The target is SsrA-binding protein from Bacteria candidate phyla.

Target sequence: MGEFVIATNKRAYHDYELLAQYEAGIVLTGNEIKAVRAKKVNLQGSFARVRYTRDVGEPELVVFNLHIGAGEIPTRTRKLLLHRGEIQKLIGKLQEKRLTLIPVRLYLKRGRAKLELGLGRGRKQYEKRERLKQKHRKRDLERELRAS

Starting minibinder sequence: QEPTKLDLEEYLDEIIEYVQEETSKMNKNKFSPKEDKAFRELNPMMAEILAALDQPLTKKERKELKKDMDDYMKKFKKFLKLNEREERKRRRQ

Every structure and binding outcome here is a computed prediction, not a measurement.

## Mutant 1: L50R

What does L50R, in the binder's second helix, do to the starting design, the first baseline?

Prediction: The effect is strongly negative. L50 rests against the target's F47, F64 and T100, whereas the arginine mutant cannot be placed reliably on the target. A long, charged side chain probably fits poorly on this largely nonpolar patch. The baseline keeps L50.

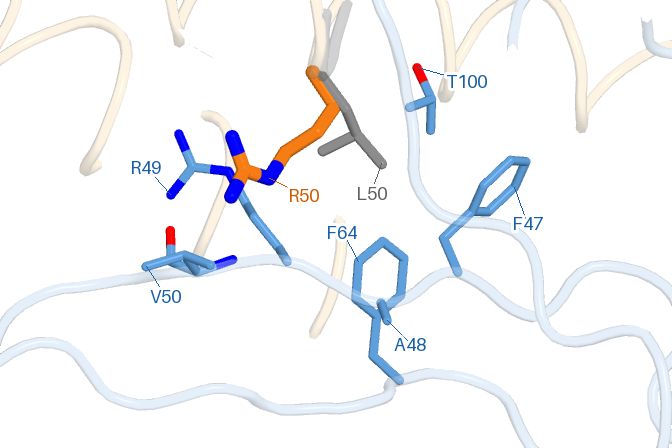
L50R overlaid on the baseline pose near target F47, R49, F64 and T100, with the old side chain gray, the new one orange and target residues blue. Here and below, any dashes link polar atoms that lie close in one sampled model; the description keeps to bonds found in a majority of the models.

## Mutant 2: A51L

How does the binder fare with A51L, one position along?

Prediction: This edit is expected to hurt badly. A51 lies against target R98 and L99, and with leucine no dependable binding arrangement emerges. The likely reason is that a methyl group fits here and a bulkier side chain does not. A51 stays.

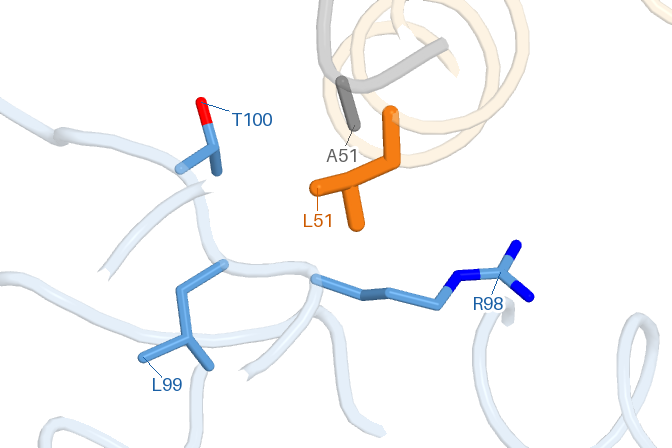
A51L beside target R98, L99 and T100.

## Mutant 3: L12F

What follows from L12F in the first helix?

Prediction: The effect is neutral. Leucine leans on target R49, while the phenylalanine ring meets F64 instead. Binder L50 and L53 gain contact with R49, and binder N43 with F47. The contacts shift without a net benefit, so L12 is retained.

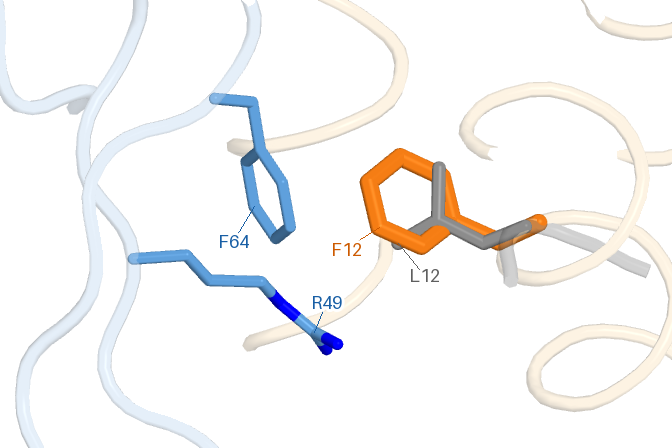
L12F with target R49 and F64.

## Mutant 4: L53I

Does L53I, in the second helix, make a difference?

Prediction: It is expected neither to help nor to hurt. Both isomers only graze target R49, so moving the side chain's branch point probably matters little. The baseline is unchanged.

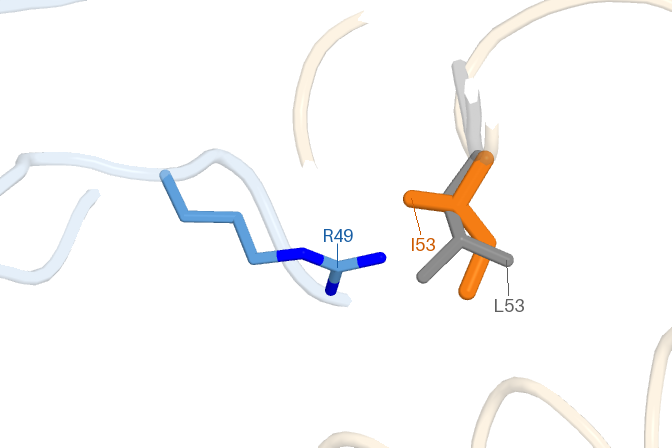
L53I near target R49.

## Mutant 5: Q20L

What happens with Q20L in the first helix?

Prediction: The effect is negative. Glutamine touches target I73, T75 and R76 and hydrogen-bonds to the side chain and backbone of T77. Leucine contacts N65 and T75 and preserves the bond from its own backbone to T75, but has no polar group to offer T77. Binder S24 also loses its hold on I73 and T75. This target loop seems to need a polar partner, and the edit is dropped.

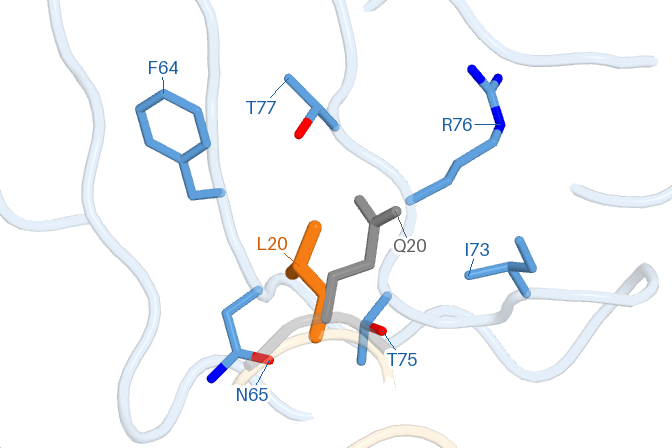
Q20L among target N65, I73, T75, R76 and T77.

## Mutant 6: E9I

What is the result of E9I, earlier in that helix?

Prediction: Binding is expected to stay about the same. The salt bridge from E9 to target R49 gives way to a faint isoleucine contact, and binder D54 loses its bridge to R49 too. However, binder D13 now pairs with that arginine and binder I16 leans against it, which may compensate. E9 remains.

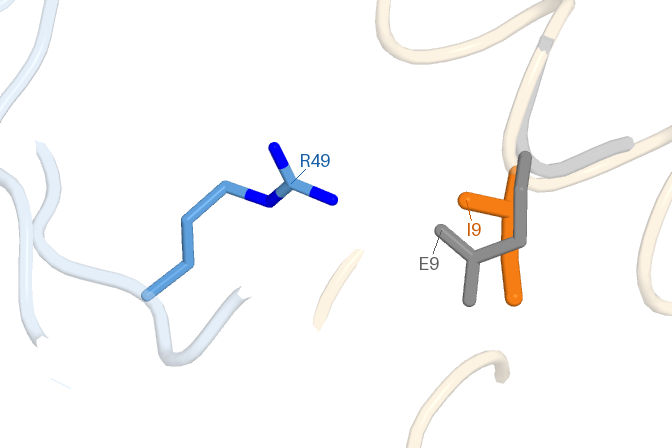
E9I beside target R49.

## Mutant 7: S24M

How does S24M, late in the first helix, compare with the baseline?

Prediction: The effect is neutral. Methionine keeps serine's contact with target I73 but cannot reproduce its hydrogen bonds to T75. Binder Q20 also loses some of its links to T75, R76 and T77. That these losses cost so little suggests the serine hydroxyl is dispensable. The edit is not adopted.

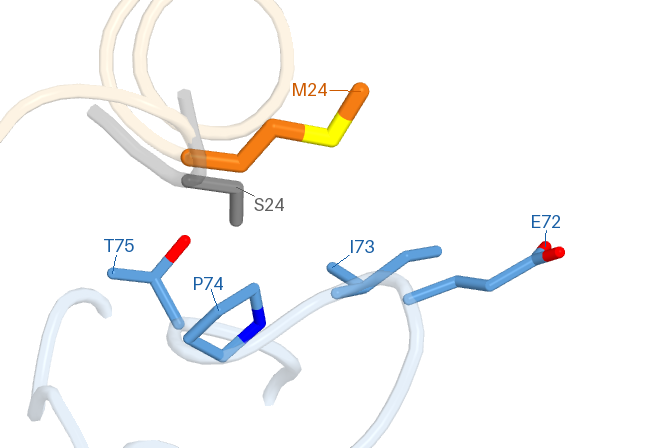
S24M near target E72, I73, P74 and T75.

## Mutant 8: S24G

And what about S24G at the same position?

Prediction: This edit is expected to help. Serine's side-chain contacts with target I73 and T75 disappear, and glycine hydrogen-bonds to T75 through its own backbone. Binder Q20 loses contact with I73, and binder D54 its salt bridge to target R49. Having no side chain may let the helix settle against the target loop, an option that serine and methionine would lack. S24G becomes the baseline.

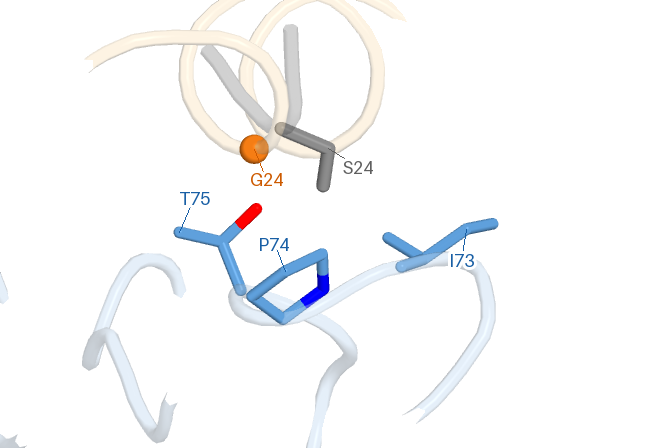
S24G next to target I73, P74 and T75.

## Mutant 9: K28I

What does K28I, in the loop after the first helix, do to the S24G baseline?

Prediction: There is no appreciable effect. Lysine lies along target N42 and hydrogen-bonds to the backbones of Q44 and N65, while isoleucine merely brushes N42. Those bonds apparently add little, perhaps because water can replace them. K28 is kept.

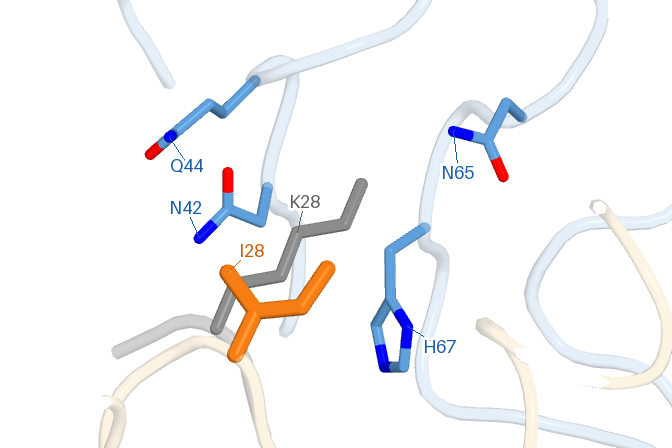
K28I with target N42, Q44, N65 and H67.

## Mutant 10: M26H

How does M26H, in the same loop, turn out?

Prediction: It is expected to hurt. Methionine and histidine both make only marginal contact with target H67, so the contacts do not explain the result. The baseline retains M26.

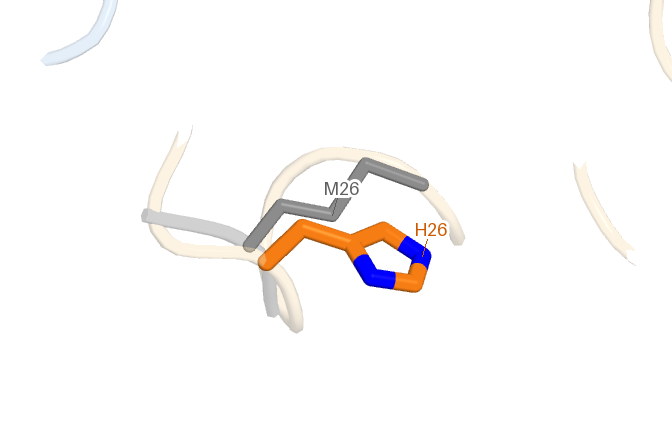
M26H, with no target residue near enough to be drawn.

## Mutant 11: Q20N

What comes of Q20N in the first helix?

Prediction: The effect is positive. Asparagine keeps glutamine's contacts with target T75 and R76, the bond from its own backbone to T75, and the bond to the T77 side chain. It trades a hydrogen bond to the backbone of T77 for one to the backbone of N65. Binder V19 and K28 also gain contacts with N65, and binder D13 forms a salt bridge with target R49.

Unlike leucine, asparagine preserves the amide, and its shorter reach may suit the space between N65 and T77, at least with G24 present. The baseline is now Q20N/S24G.

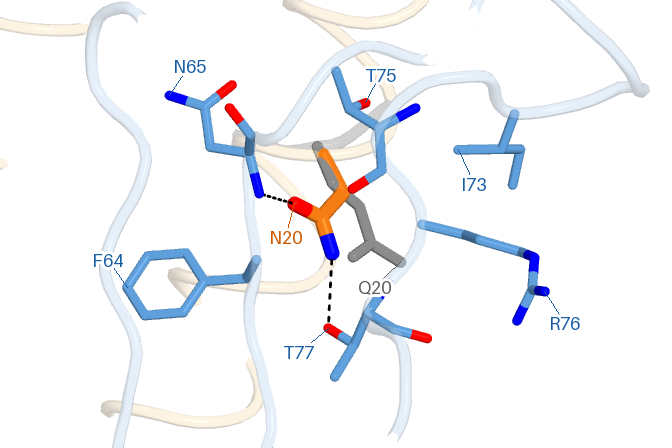
Q20N among target N65, I73, T75, R76 and T77.

## Mutant 12: L50A

How does the Q20N/S24G baseline respond to L50A in the second helix?

Prediction: The effect is strongly negative. Leucine spans target F47, R49, F64 and T100, but alanine reaches only F47. Binder D13, V19 and N20 lose contacts with target R49, N65 and R76, respectively, and new contacts from binder I16, N43 and D54 do not make up for it. Taken with L50R, this suggests the site needs both bulk and nonpolar character. L50 stays.

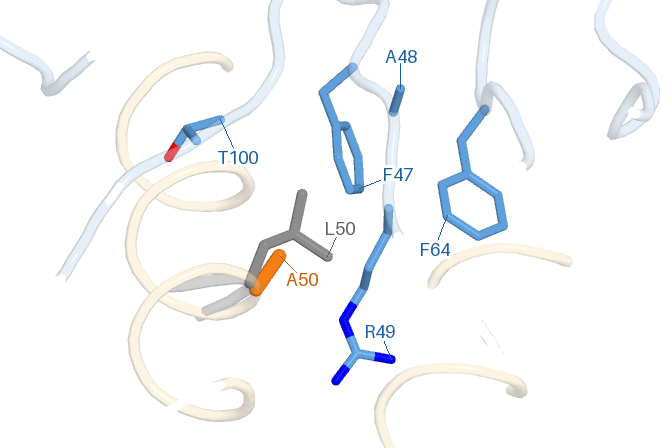
L50A facing target F47, R49, F64 and T100.

## Mutant 13: D36N

What does D36N, in the second helix, change?

Prediction: It is expected to leave binding much as it was. Aspartate has no consistent target partner, and asparagine only skims target Q44, while binder E48 picks up a contact with target Q125. Charge seems unimportant at this peripheral position, and D36 is retained.

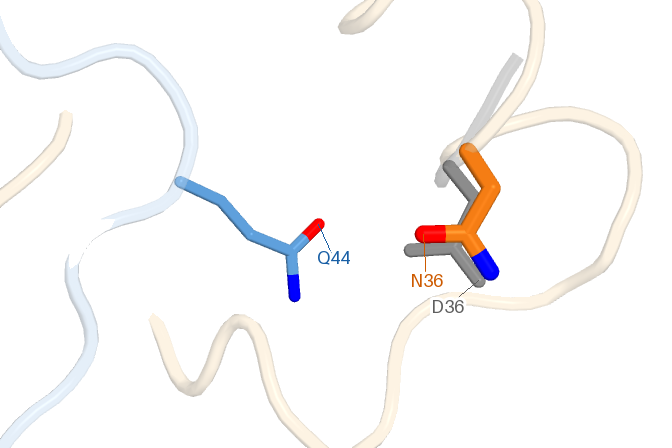
D36N near target Q44.

## Mutant 14: K28M

What is the outcome of K28M in the binder's loop?

Prediction: The effect is neutral. Methionine's flexible chain lies along target N42 as lysine's does, but the hydrogen bonds to Q44 and N65 are gone. As with isoleucine, losing the charged tip appears to cost little. K28 remains.

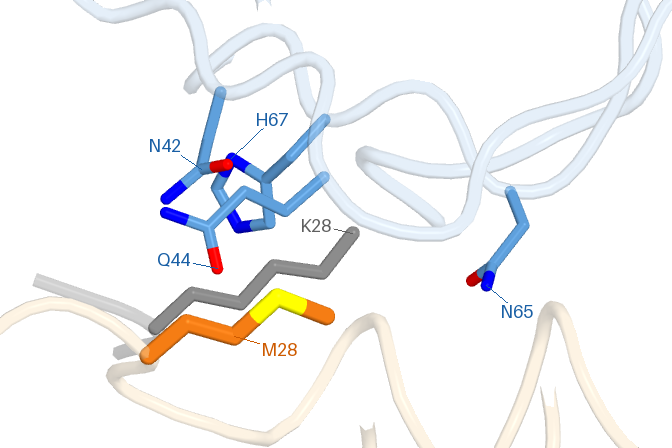
K28M with target N42, Q44, N65 and H67.

## Mutant 15: Q55N

Does Q55N, just past the second helix, alter the picture?

Prediction: It is expected neither to help nor to hurt. Glutamine hydrogen-bonds to the backbone of target L94, Q95 and K97, whereas the shorter asparagine simply rests against Q95. These bonds, too, seem expendable. Q55 stays.

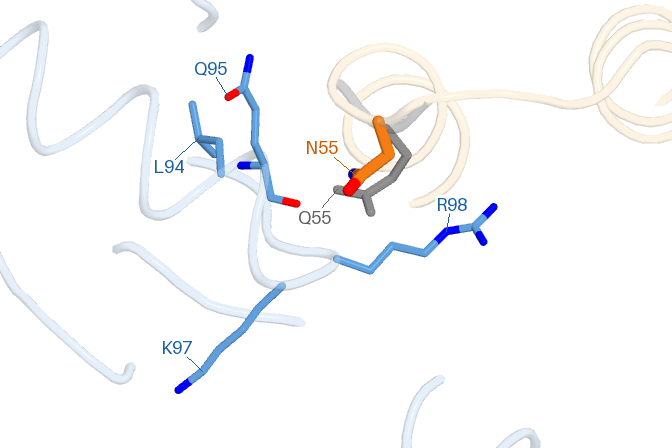
Q55N beside target L94, Q95, K97 and R98.

## What this target wants

The best design is Q20N/S24G, with a confidently modelled interface and a strongly positive predicted effect relative to the start.

Final sequence: QEPTKLDLEEYLDEIIEYVNEETGKMNKNKFSPKEDKAFRELNPMMAEILAALDQPLTKKERKELKKDMDDYMKKFKKFLKLNEREERKRRRQ

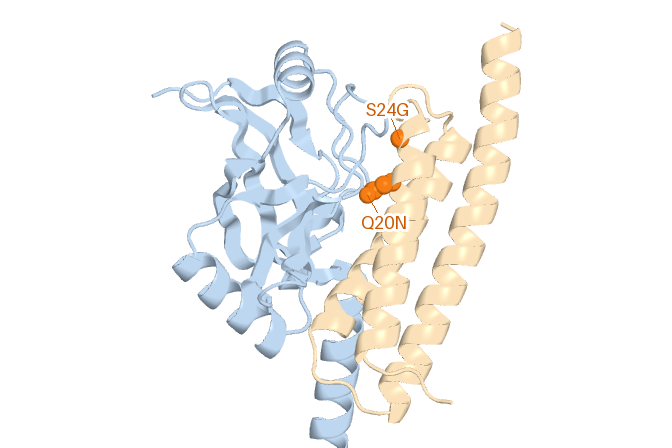
The final complex, with the target pale blue, the binder pale orange and the changed positions shown as orange spheres.

The predictions favor a nonpolar anchor in the binder's second helix. Position 50 does best with leucine, covering target F47, F64 and T100, and position 51 with a small alanine against target R98 and L99. Binder I16, M46 and A47 also contact the aromatic patch, though they were not varied.

In the first helix, the predictions favor a short amide at 20, linking target N65 and T77, and glycine at 24, whose backbone bonds to target T75. Binder positions 9, 12, 28, 36, 53 and 55 tolerate the edits tried, even where salt bridges or hydrogen bonds are lost.

The edits expected to hurt most are arginine or alanine at 50 and leucine at 51. The predictions also argue against leucine at 20 and, for reasons the contacts leave open, histidine at 26.